# Shaping a minibinder against an enterochelin transporter ATPase

The site on this target mixes nonpolar side chains with arginine-rich loops and exposed backbone groups. A binder has to cover the greasy surface without stranding those polar groups away from water. The target was the ATPase component of an ABC-type enterochelin transport system from Rhodobacterales, and the binder was a helical protein of 65 residues. All structures and outcomes here are model predictions, and none was checked by experiment.

Target sequence: MIDLANVTVRRGSVPALDDVSLSFGRGGITALIGPNGAGKSTLLHAMSGLLPPTSGRVRVEGRDLAAVPATERARTVAVLTQTERVTARLTVRELVSFGRWPHHRGRPKAADRETVEEALELFDLSDLAGRRIDTLSGGQRQRAFVTMAYAQETPWMLLDEPLAALDPRHARDLMDRLHALTRPGAPGQRSVVVVLHDLGAAARYADRIVALRRGRLVTSGARLLTLTGPMLTDLFETSLTVRRLDGRDVVVPG

Starting binder: DPDDYLPEFEKKVKKTGDDKIMDKFFNFFKYFIFRGGDLVKNEEDFLKVASKFFSKEEIKKILKQ

Predicted complex (target, then binder):
């Protein structure tokens, strides 16, 4: 469980988060939604320990993140920030292997290598494992970064706009894999918190919704009770409806 | 070549055998590949990024490798 109690994060005079109290339960996919500047990335980074709050506290699995050493945090929470460009000439295997560093401190064992190969296979990267990251498409690179976060083997995966640079097929493939990893009874079930710009992806994949606006929590809860036309219309200040089409919820203008 | 600094630095970090330095390297690596490496044109820029994660004494220890 991740618990935020009265969390404020300031950047100058205007808070990026303003007195946010919220709990995240284990399992499933929770989608963070809201307009640009709502504080979605700030919330996710505060939950990961990358961004200490100005005031309030964050607890992960009952422990205050401020009191937890960074290495121990890295075995509890994996975070993927939004990636804008390639900065290193690593192979896919080398990148994914680095996700194991919190477990071995640069001294990998057979179990670490086995975990890496299992992660590569799960995300359909085994054939690309020898390729350099800088030779991949944007979609392939993003899948490799998510795979590195997965290989870290943490109960929590916090993903900041992982679909942003993906065409519809790659976005769907990634979300299908994350959905499978979070189902009740999945081996090594993960809990995913994901910032989604695409409301259609939130409607299709999220178990829970967290809606932010202007650094404040607007609402949170189970997707079916929370992701509604009236809520979305108020949140985004434009007419949106949620309709059922072929047994699936879709979000449409008007 | 700026792309060579990270692999060479990693080799030196491993050679230190210092668990505290090893623990810090994970956060440095992630920051570098996602945000900080784009600002690096030379070794001075690289070490400026590294100084956000490692103390001056730790950097000296790493570079002696």
């Amino acid at each position: 469980m991740i618990d935020l109690a009265n969390v404020t994060v300031r950047r100058g005079s205007v808070p990026a988060l303003d007195d946010v109290s919220l709990s995240f339960g284990r399992g499933g996919i929770t989608a963070l939604i809201g307009p640009n500047g709502a504080g979605k990335s700030t919330l996710l980074h505060a939950m990961s320990g990358l961004l200490p709050p100005t005031s309030g506290r964050v607890r992960v699995e009952g422990r205050d993140l401020a009191a937890v050493p960074a290495t121990e945090r890295a075995r509890t929470v994996a975070v993927l920030t939004q990636t804008e460009r390639v900065t290193a000439r690593l192979t896919v295997r080398e990148l994914v292997s680095f996700g194991r560093w919190p477990h071995h401190r640069g001294r990998p064992k057979a179990a670490d290598r086995e975990t890496v190969e299992e992660a590569l296979e799960l995300f359909d990267l085994s054939d690309l494992a020898g390729r350099r990251i800088d030779t991949l498409s944007g979609g392939q690179r993003q899948r490799a970064f998510v795979t590195m976060a997965y290989a870290q083997e943490t109960p929590w995966m916090l993903l900041d706009e992982p679909l942003a640079a993906l065409d519809p097929r790659h976005a769907r493939d990634l979300m299908d894999r994350l959905h499978a990893l979070t189902r009740p009874g999945a081996p090594g079930q993960r809990s995913v918190v994901v910032v989604l710009h695409d409301l259609g992806a939130a409607a299709r994949y999220a178990d829970r919704i967290v809606a932010l606006r202007r650094g404040r929590l607007v609402t949170s809860g189970a997707r079916l009770l929370t992701l509604t036309g009236p809520m979305l219309t108020d949140l985004f200040e434009t007419s949106l409806t949620v309709r059922r089409l072929d047994g699936r919820d879709v979000v449409v203008p008007g | 070549d700026p792309d060579d600094y990270l692999p060479e630095f990693e080799k030196k970090v491993k050679k230190t055998g210092d668990d505290k330095i090893m623990d810090k390297f994970f956060n440095f690596f992630k920051y570098f590949i996602f945000r900080g490496g784009d600002l690096v044109k030379n070794e001075e820029d690289f070490l400026k990024v590294a100084s956000k994660f490692f103390s001056k004494e730790e950097i000296k220890k790493i570079l002696k490798q």

In each round a script made changes to the incumbent, the best design so far. Changes always refer to the binder.

## The Trp101 region and the Thr81–Arg85 loop

Round 1 tried K14I+F34Q. Binder Lys14 had rested on target Trp101, and Phe34 on target Leu80, Thr83, Phe145 and Met148. Predicted binding was improved, and both changes were kept. Ile14 touched target Trp101 and Gly106, while Gln34 stayed against Phe145 and hydrogen-bonded to Thr81, Thr83 and the loop backbone. An amide plausibly suited this polar loop, although either change could have supplied the gain.

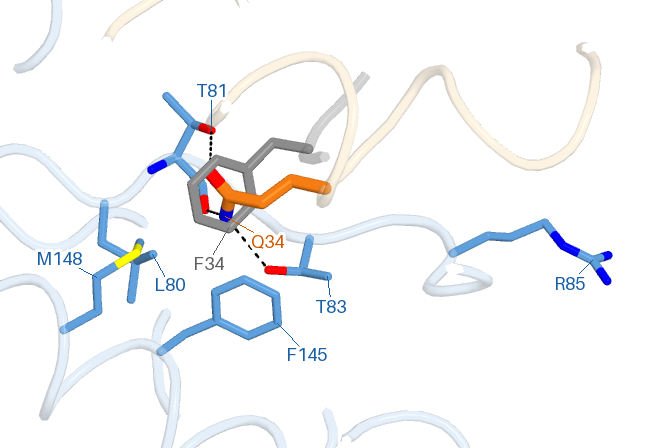
F34Q beside target Thr81, Thr83 and Phe145, with the old side chain gray, the new one orange and target residues blue. Dashes in these pictures mark polar contacts in a single prediction; the text counts only contacts that most of the models share.

In round 2, I14M+F29Y altered that isoleucine and a phenylalanine lying against target Leu90 and Phe98. Computed binding went down, so the incumbent stayed. Met14 additionally reached target Arg105, and Tyr29 kept the same partners. These contacts did not explain the loss, though a more flexible chain or a buried hydroxyl could carry a cost.

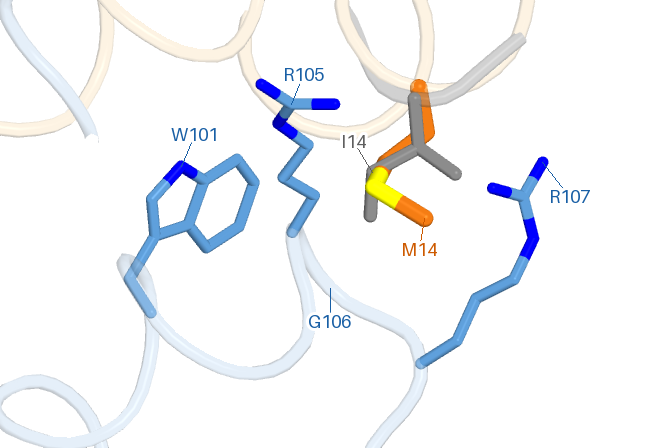
I14M with target Trp101, Arg105, Gly106 and Arg107.

Round 3 introduced E10V+M22L. Both old side chains had touched target Trp101, and Met22 also met Arg105. The pair outperformed the incumbent in silico and was carried forward. Val10 settled on target Phe98, Leu22 retained the Arg105 contact and a backbone hydrogen bond to Trp101, and binder Val13 now reached Trp101. Removing a charge beside these aromatic rings may have helped.

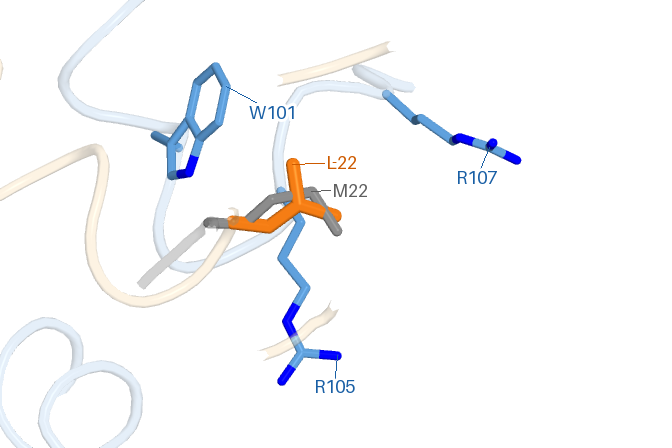
M22L with target Trp101, Arg105 and Arg107.

D38W+V49L followed in round 4. Binder Asp38 had formed a salt bridge with target Arg85, whereas Val49, in the third helix, had no lasting contact. Predicted binding was essentially unchanged, and neither change was kept. Trp38 lay against Arg85, perhaps compensating for the lost charge pair, and Leu49 remained off the interface.

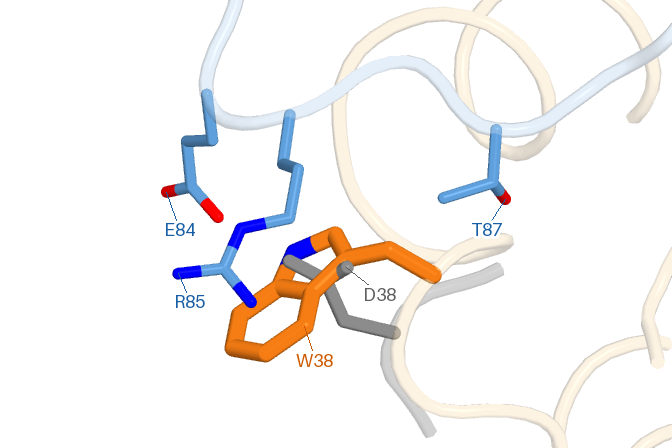
D38W near target Glu84, Arg85 and Thr87.

Round 5, V13M+Q34F, replaced the valine on target Trp101 and the glutamine bonded to the Thr81 loop. The result was expected to be a weaker binder and was dropped. Met13 found no stable partner, while Phe34 recovered its original nonpolar contacts at the expense of the hydrogen bonds. This fitted a useful role for glutamine without isolating it.

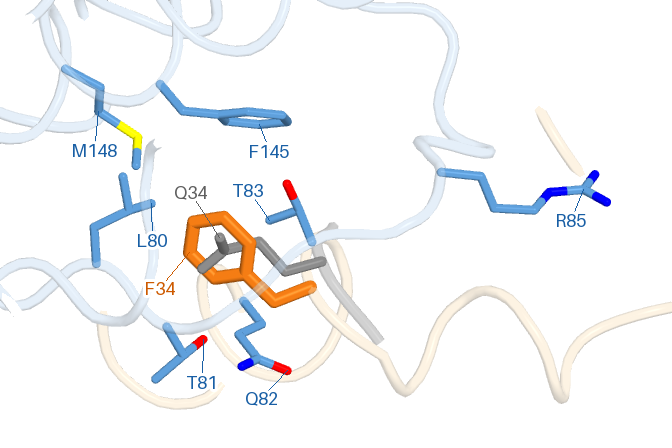
Q34F among target Leu80, Thr81, Thr83, Phe145 and Met148.

Round 6 tested I14H+R35W. Binder Ile14 had touched target Trp101 and Gly106, and Arg35 had paired with target Glu84. Computed binding went down sharply, and the incumbent stood. His14 left Trp101 and hydrogen-bonded to the Gly106 backbone, while Trp35 leaned on target Thr81. The new contacts apparently could not replace the nonpolar cover and the salt bridge.

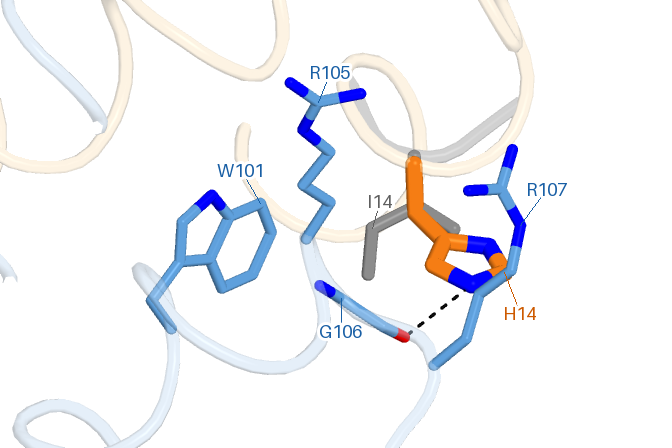
I14H beside target Trp101, Gly106 and Arg107.

## The Arg89 loop and the neighboring aromatic surface

In round 7, V13W+D38Q changed residues that had contacted target Trp101 and Arg85, respectively. The pair was predicted to be strongly deleterious and was discarded. Trp13 held no contact, Gln38 only grazed target Thr87 and Ala88, and binder Asp3 lost its hold on target Arg89. Since position 38 had tolerated tryptophan, excess bulk at 13 seemed the likelier cause.

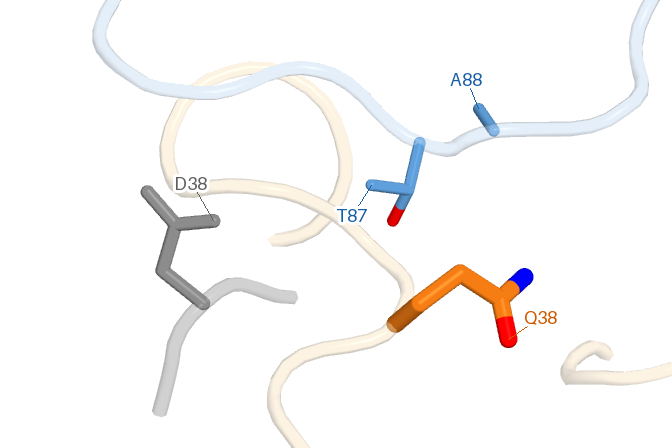
D38Q near target Thr87 and Ala88, with the old binder overlaid on the new pose.

Round 8 brought L6R+F29Y. Binder Leu6 had no regular partner, while Phe29 sat against target Leu90, Leu95 and Phe98. The variant underperformed in silico and was set aside. Arg6 approached target Arg89, suggesting repulsion, and Tyr29 kept only Phe98. As in round 2, the hydroxyl may have been a poor match for this nonpolar patch.

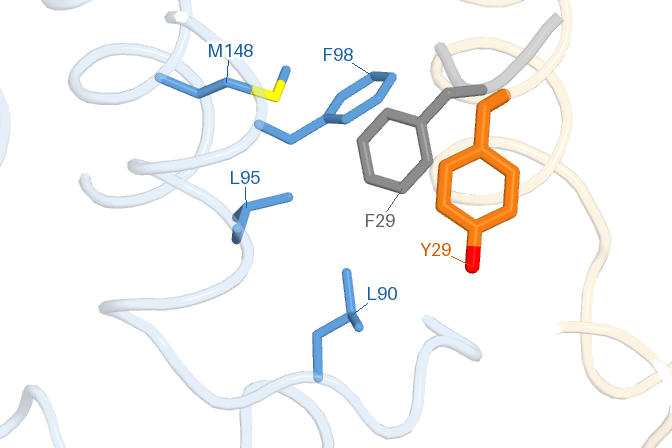
F29Y among target Leu90, Leu95, Phe98 and Met148.

Round 9 applied D1G+I14L to an aspartate paired with target Arg89 and the isoleucine on target Trp101 and Gly106. Predicted binding was reduced, leaving the incumbent in place. Gly1 lost the salt bridge. Leu14 kept the same neighbors, but binder Val13 slipped off Trp101, so the branching of isoleucine may have mattered to local packing.

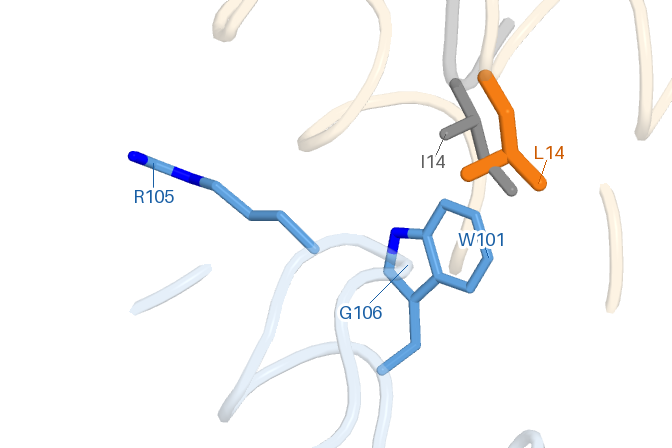
I14L with target Trp101, Arg105 and Gly106.

D1P+D19H, in round 10, replaced aspartates that had formed salt bridges with target Arg89 and Arg105. The combination was predicted to be neutral and was not adopted. Pro1 made no lasting contact, and His19 hydrogen-bonded to Arg105. The Asp1 bridge thus looked dispensable, which pointed toward I14L as the liability in round 9.

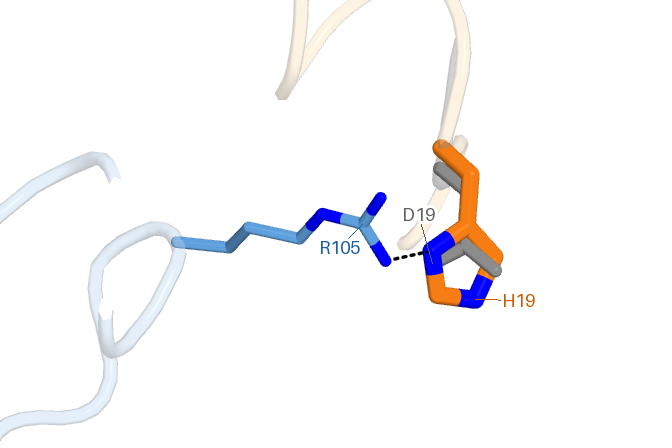
D19H beside target Arg105.

## Around Thr81 and Phe145

Round 11 combined F32N+Q34T. Binder Phe32 had not engaged the target, whereas Gln34 had bonded to target Thr81, Thr83 and Glu84. Computed binding went down, and the pair was rejected. Thr34 preserved the backbone bond to Glu84 and contact with Phe145, but was probably too short to reach the target threonines. Asn32 remained uninvolved, though it might have destabilized the binder's helix.

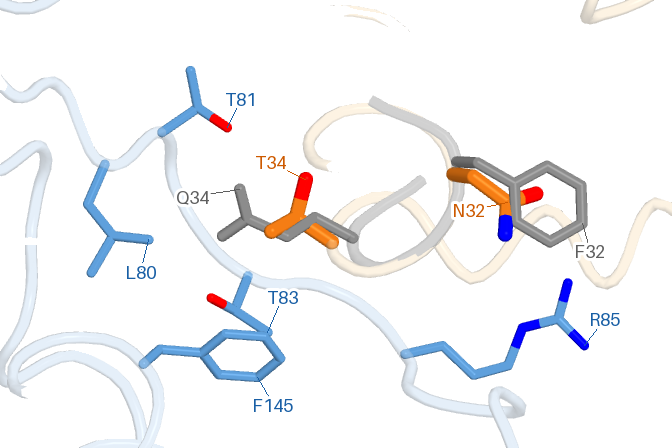
Q34T and F32N with target Thr81, Thr83 and Phe145.

Round 12 made D3W+Q34Y, changing the same glutamine and an aspartate that had touched target Ala88 and paired with Arg89. Predicted binding stayed about level, so the incumbent was retained. Trp3 lay along target Ala88, Arg89 and Leu90, and Tyr34 against Leu80, Thr83 and Phe145. Added packing may have offset the lost polar bonds, or one change may have masked the other.

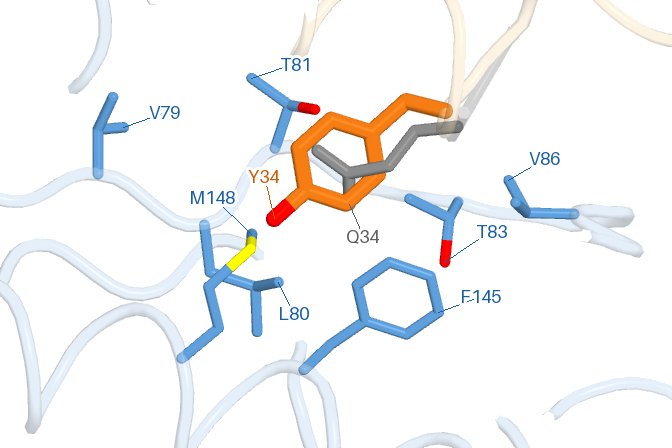
Q34Y among target Leu80, Thr81, Thr83 and Phe145.

## The Phe98 surface and its charged borders

In round 13 the changes were L6W+F25R. Binder Leu6 still lacked a steady partner, and Phe25 lay against target Phe98 and Trp101. This design was expected to be a far weaker binder and was dropped. No reliable bound arrangement emerged. Putting a charge in place of a ring in that aromatic cluster was a plausible cause, but Trp6 could also have contributed.

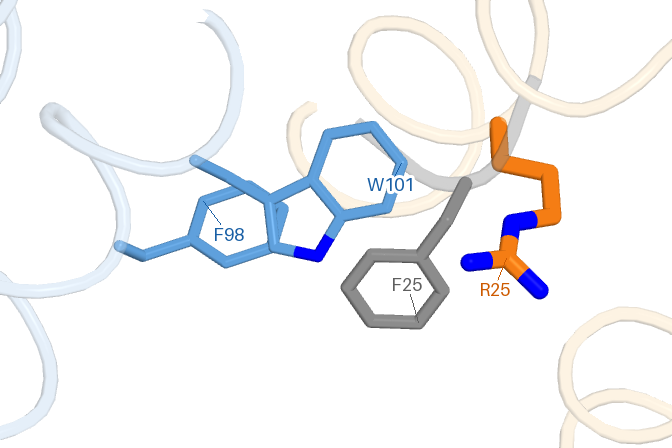
F25R with target Phe98 and Trp101.

Round 14 tried D23Y+R35L. Binder Asp23 had hydrogen-bonded to target Thr71 and paired with Arg105, while Arg35 had paired with target Glu84. Predicted binding was greatly reduced, and neither change survived. The binder could not be placed with confidence, so the loss of these polar links was only a likely explanation.

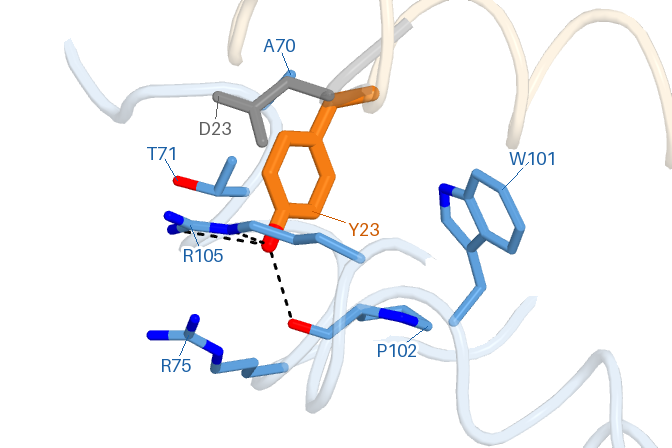
D23Y near target Thr71, Trp101, Pro102 and Arg105.

Round 15, D1A+I33K, replaced the aspartate on target Arg89 and an isoleucine touching target Ala88, Phe145 and Met148. It underperformed badly in silico and was discarded. Its position on the target was uncertain. Because losing Asp1 had been tolerated in round 10, a lysine facing nonpolar surface was the stronger suspect.

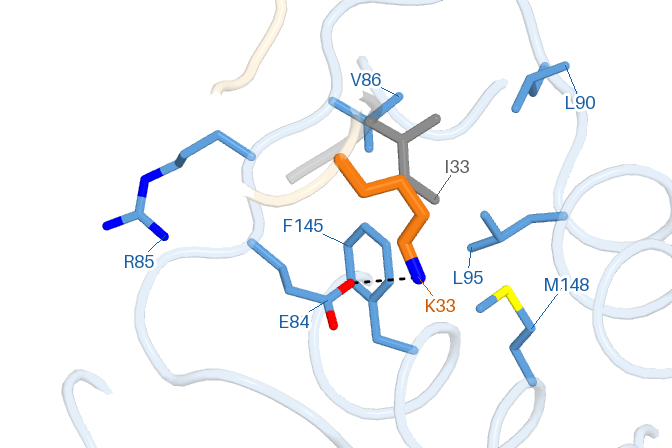
I33K among target Leu90, Leu95, Phe145 and Met148.

Round 16 introduced L22A+D38E. Binder Leu22 had touched target Arg105 and bonded through its backbone to Trp101, and Asp38 had paired with target Arg85. Computed binding went up, making this the incumbent. Ala22 kept both interactions, while Glu38 lost the bridge and sat near the like charge of target Glu84. Those contacts did not explain the gain. A small shift in seating might have, since binder Asp3 gained a backbone hydrogen bond with target Arg89 and Leu6 reached target Ala88.

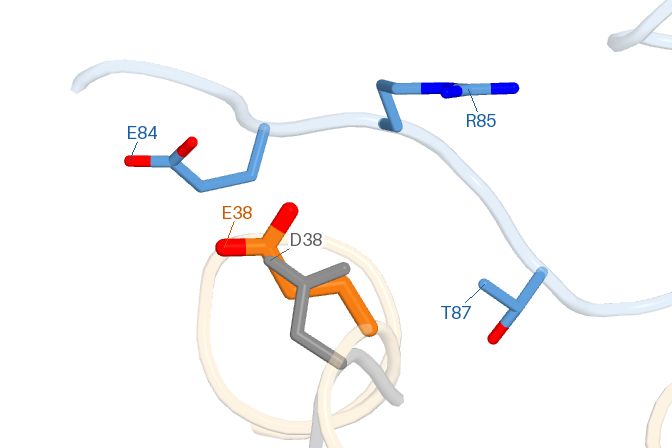
D38E near target Glu84, Arg85 and Thr87.

F25V+F26I came in round 17. Binder Phe25 had covered target Phe98 and Trp101, and Phe26 had nestled among target Ala74, Gly99, Trp101, Pro102 and Gln152. The pair was predicted to be highly deleterious and was not kept. Val25 retained only Trp101, and Ile26 only Trp101 and Pro102. The smaller, branched side chains probably underfilled the space and may also have suited the helix less well.

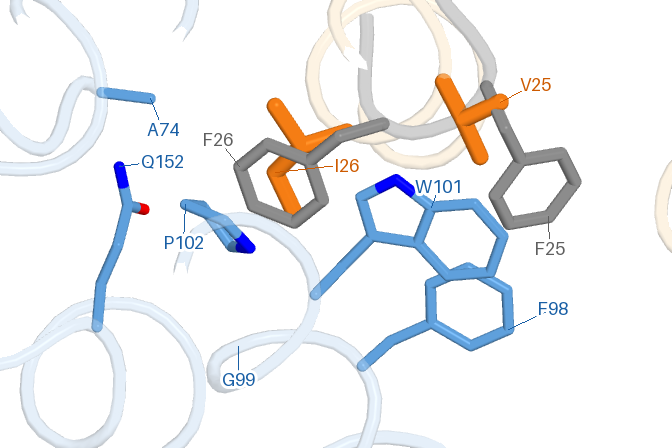
F26I and F25V with target Ala74, Phe98, Trp101, Pro102 and Gln152.

Round 18 tested D3F+Q34Y. Binder Asp3 had bonded to the backbone of target Arg89, and Gln34 to target Thr81 and Glu84. Predicted binding was reduced, and the incumbent remained. Phe3 rested on target Thr87, Ala88 and Arg89, and Tyr34 on Leu80, Thr83 and Phe145. Packing apparently did not repay the lost hydrogen bonds here, though both residue 3 and the incumbent differed from round 12.

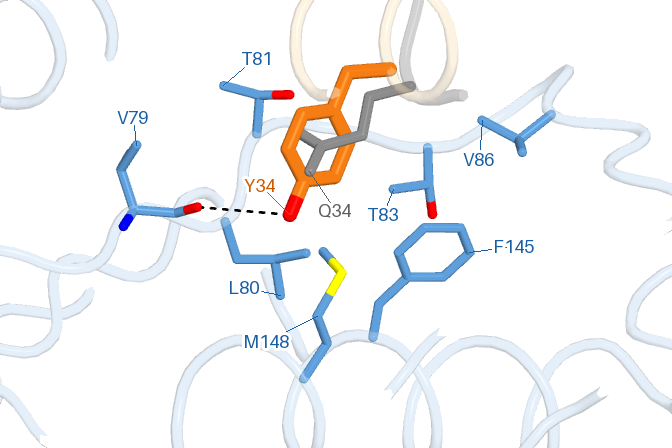
Q34Y beside target Leu80, Thr83, Phe145 and Met148.

## What the target wants from a binder

The best design came from round 16 and carried E10V+K14I+M22A+F34Q+D38E. It was expected to be a much stronger binder than the start, and its interface was predicted with confidence.

Final binder: DPDDYLPEFVKKVIKTGDDKIADKFFNFFKYFIQRGGELVKNEEDFLKVASKFFSKEEIKKILKQ

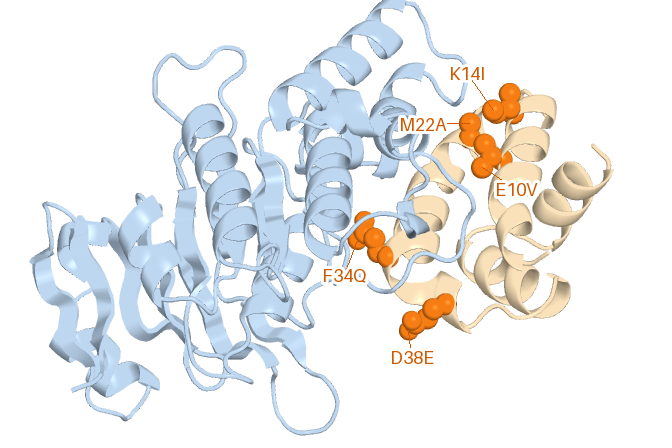
The final complex, with the target pale blue, the binder pale orange and side chains that differ from the start as orange spheres.

Because changes came in pairs, preferences at single positions remain inferences. The predictions favored a nonpolar center on the binder's second helix: phenylalanines at 25, 26 and 29 around target Phe98 and Trp101, and isoleucine at 33 against target Phe145. On the first helix they favored compact, branched Val10, Val13 and Ile14 around target Trp101.

At the edges, the predictions favored binder Gln34 for hydrogen bonding to the target's Thr81 loop, and Asp23 opposite target Arg105. Alanine sufficed at 22, where the backbone supplied the hydrogen bond. Both designs that replaced binder Arg35 fared far worse, whereas the salt bridges from positions 1, 19 and 38 appeared replaceable.

The predictions disfavored designs with positive charge at binder positions 6, 25 or 33, a hydroxyl at 29, larger residues at 13, or smaller ones at 25 and 26. Hydrophobicity alone did not seem enough, as the better designs also matched each patch in size and shape.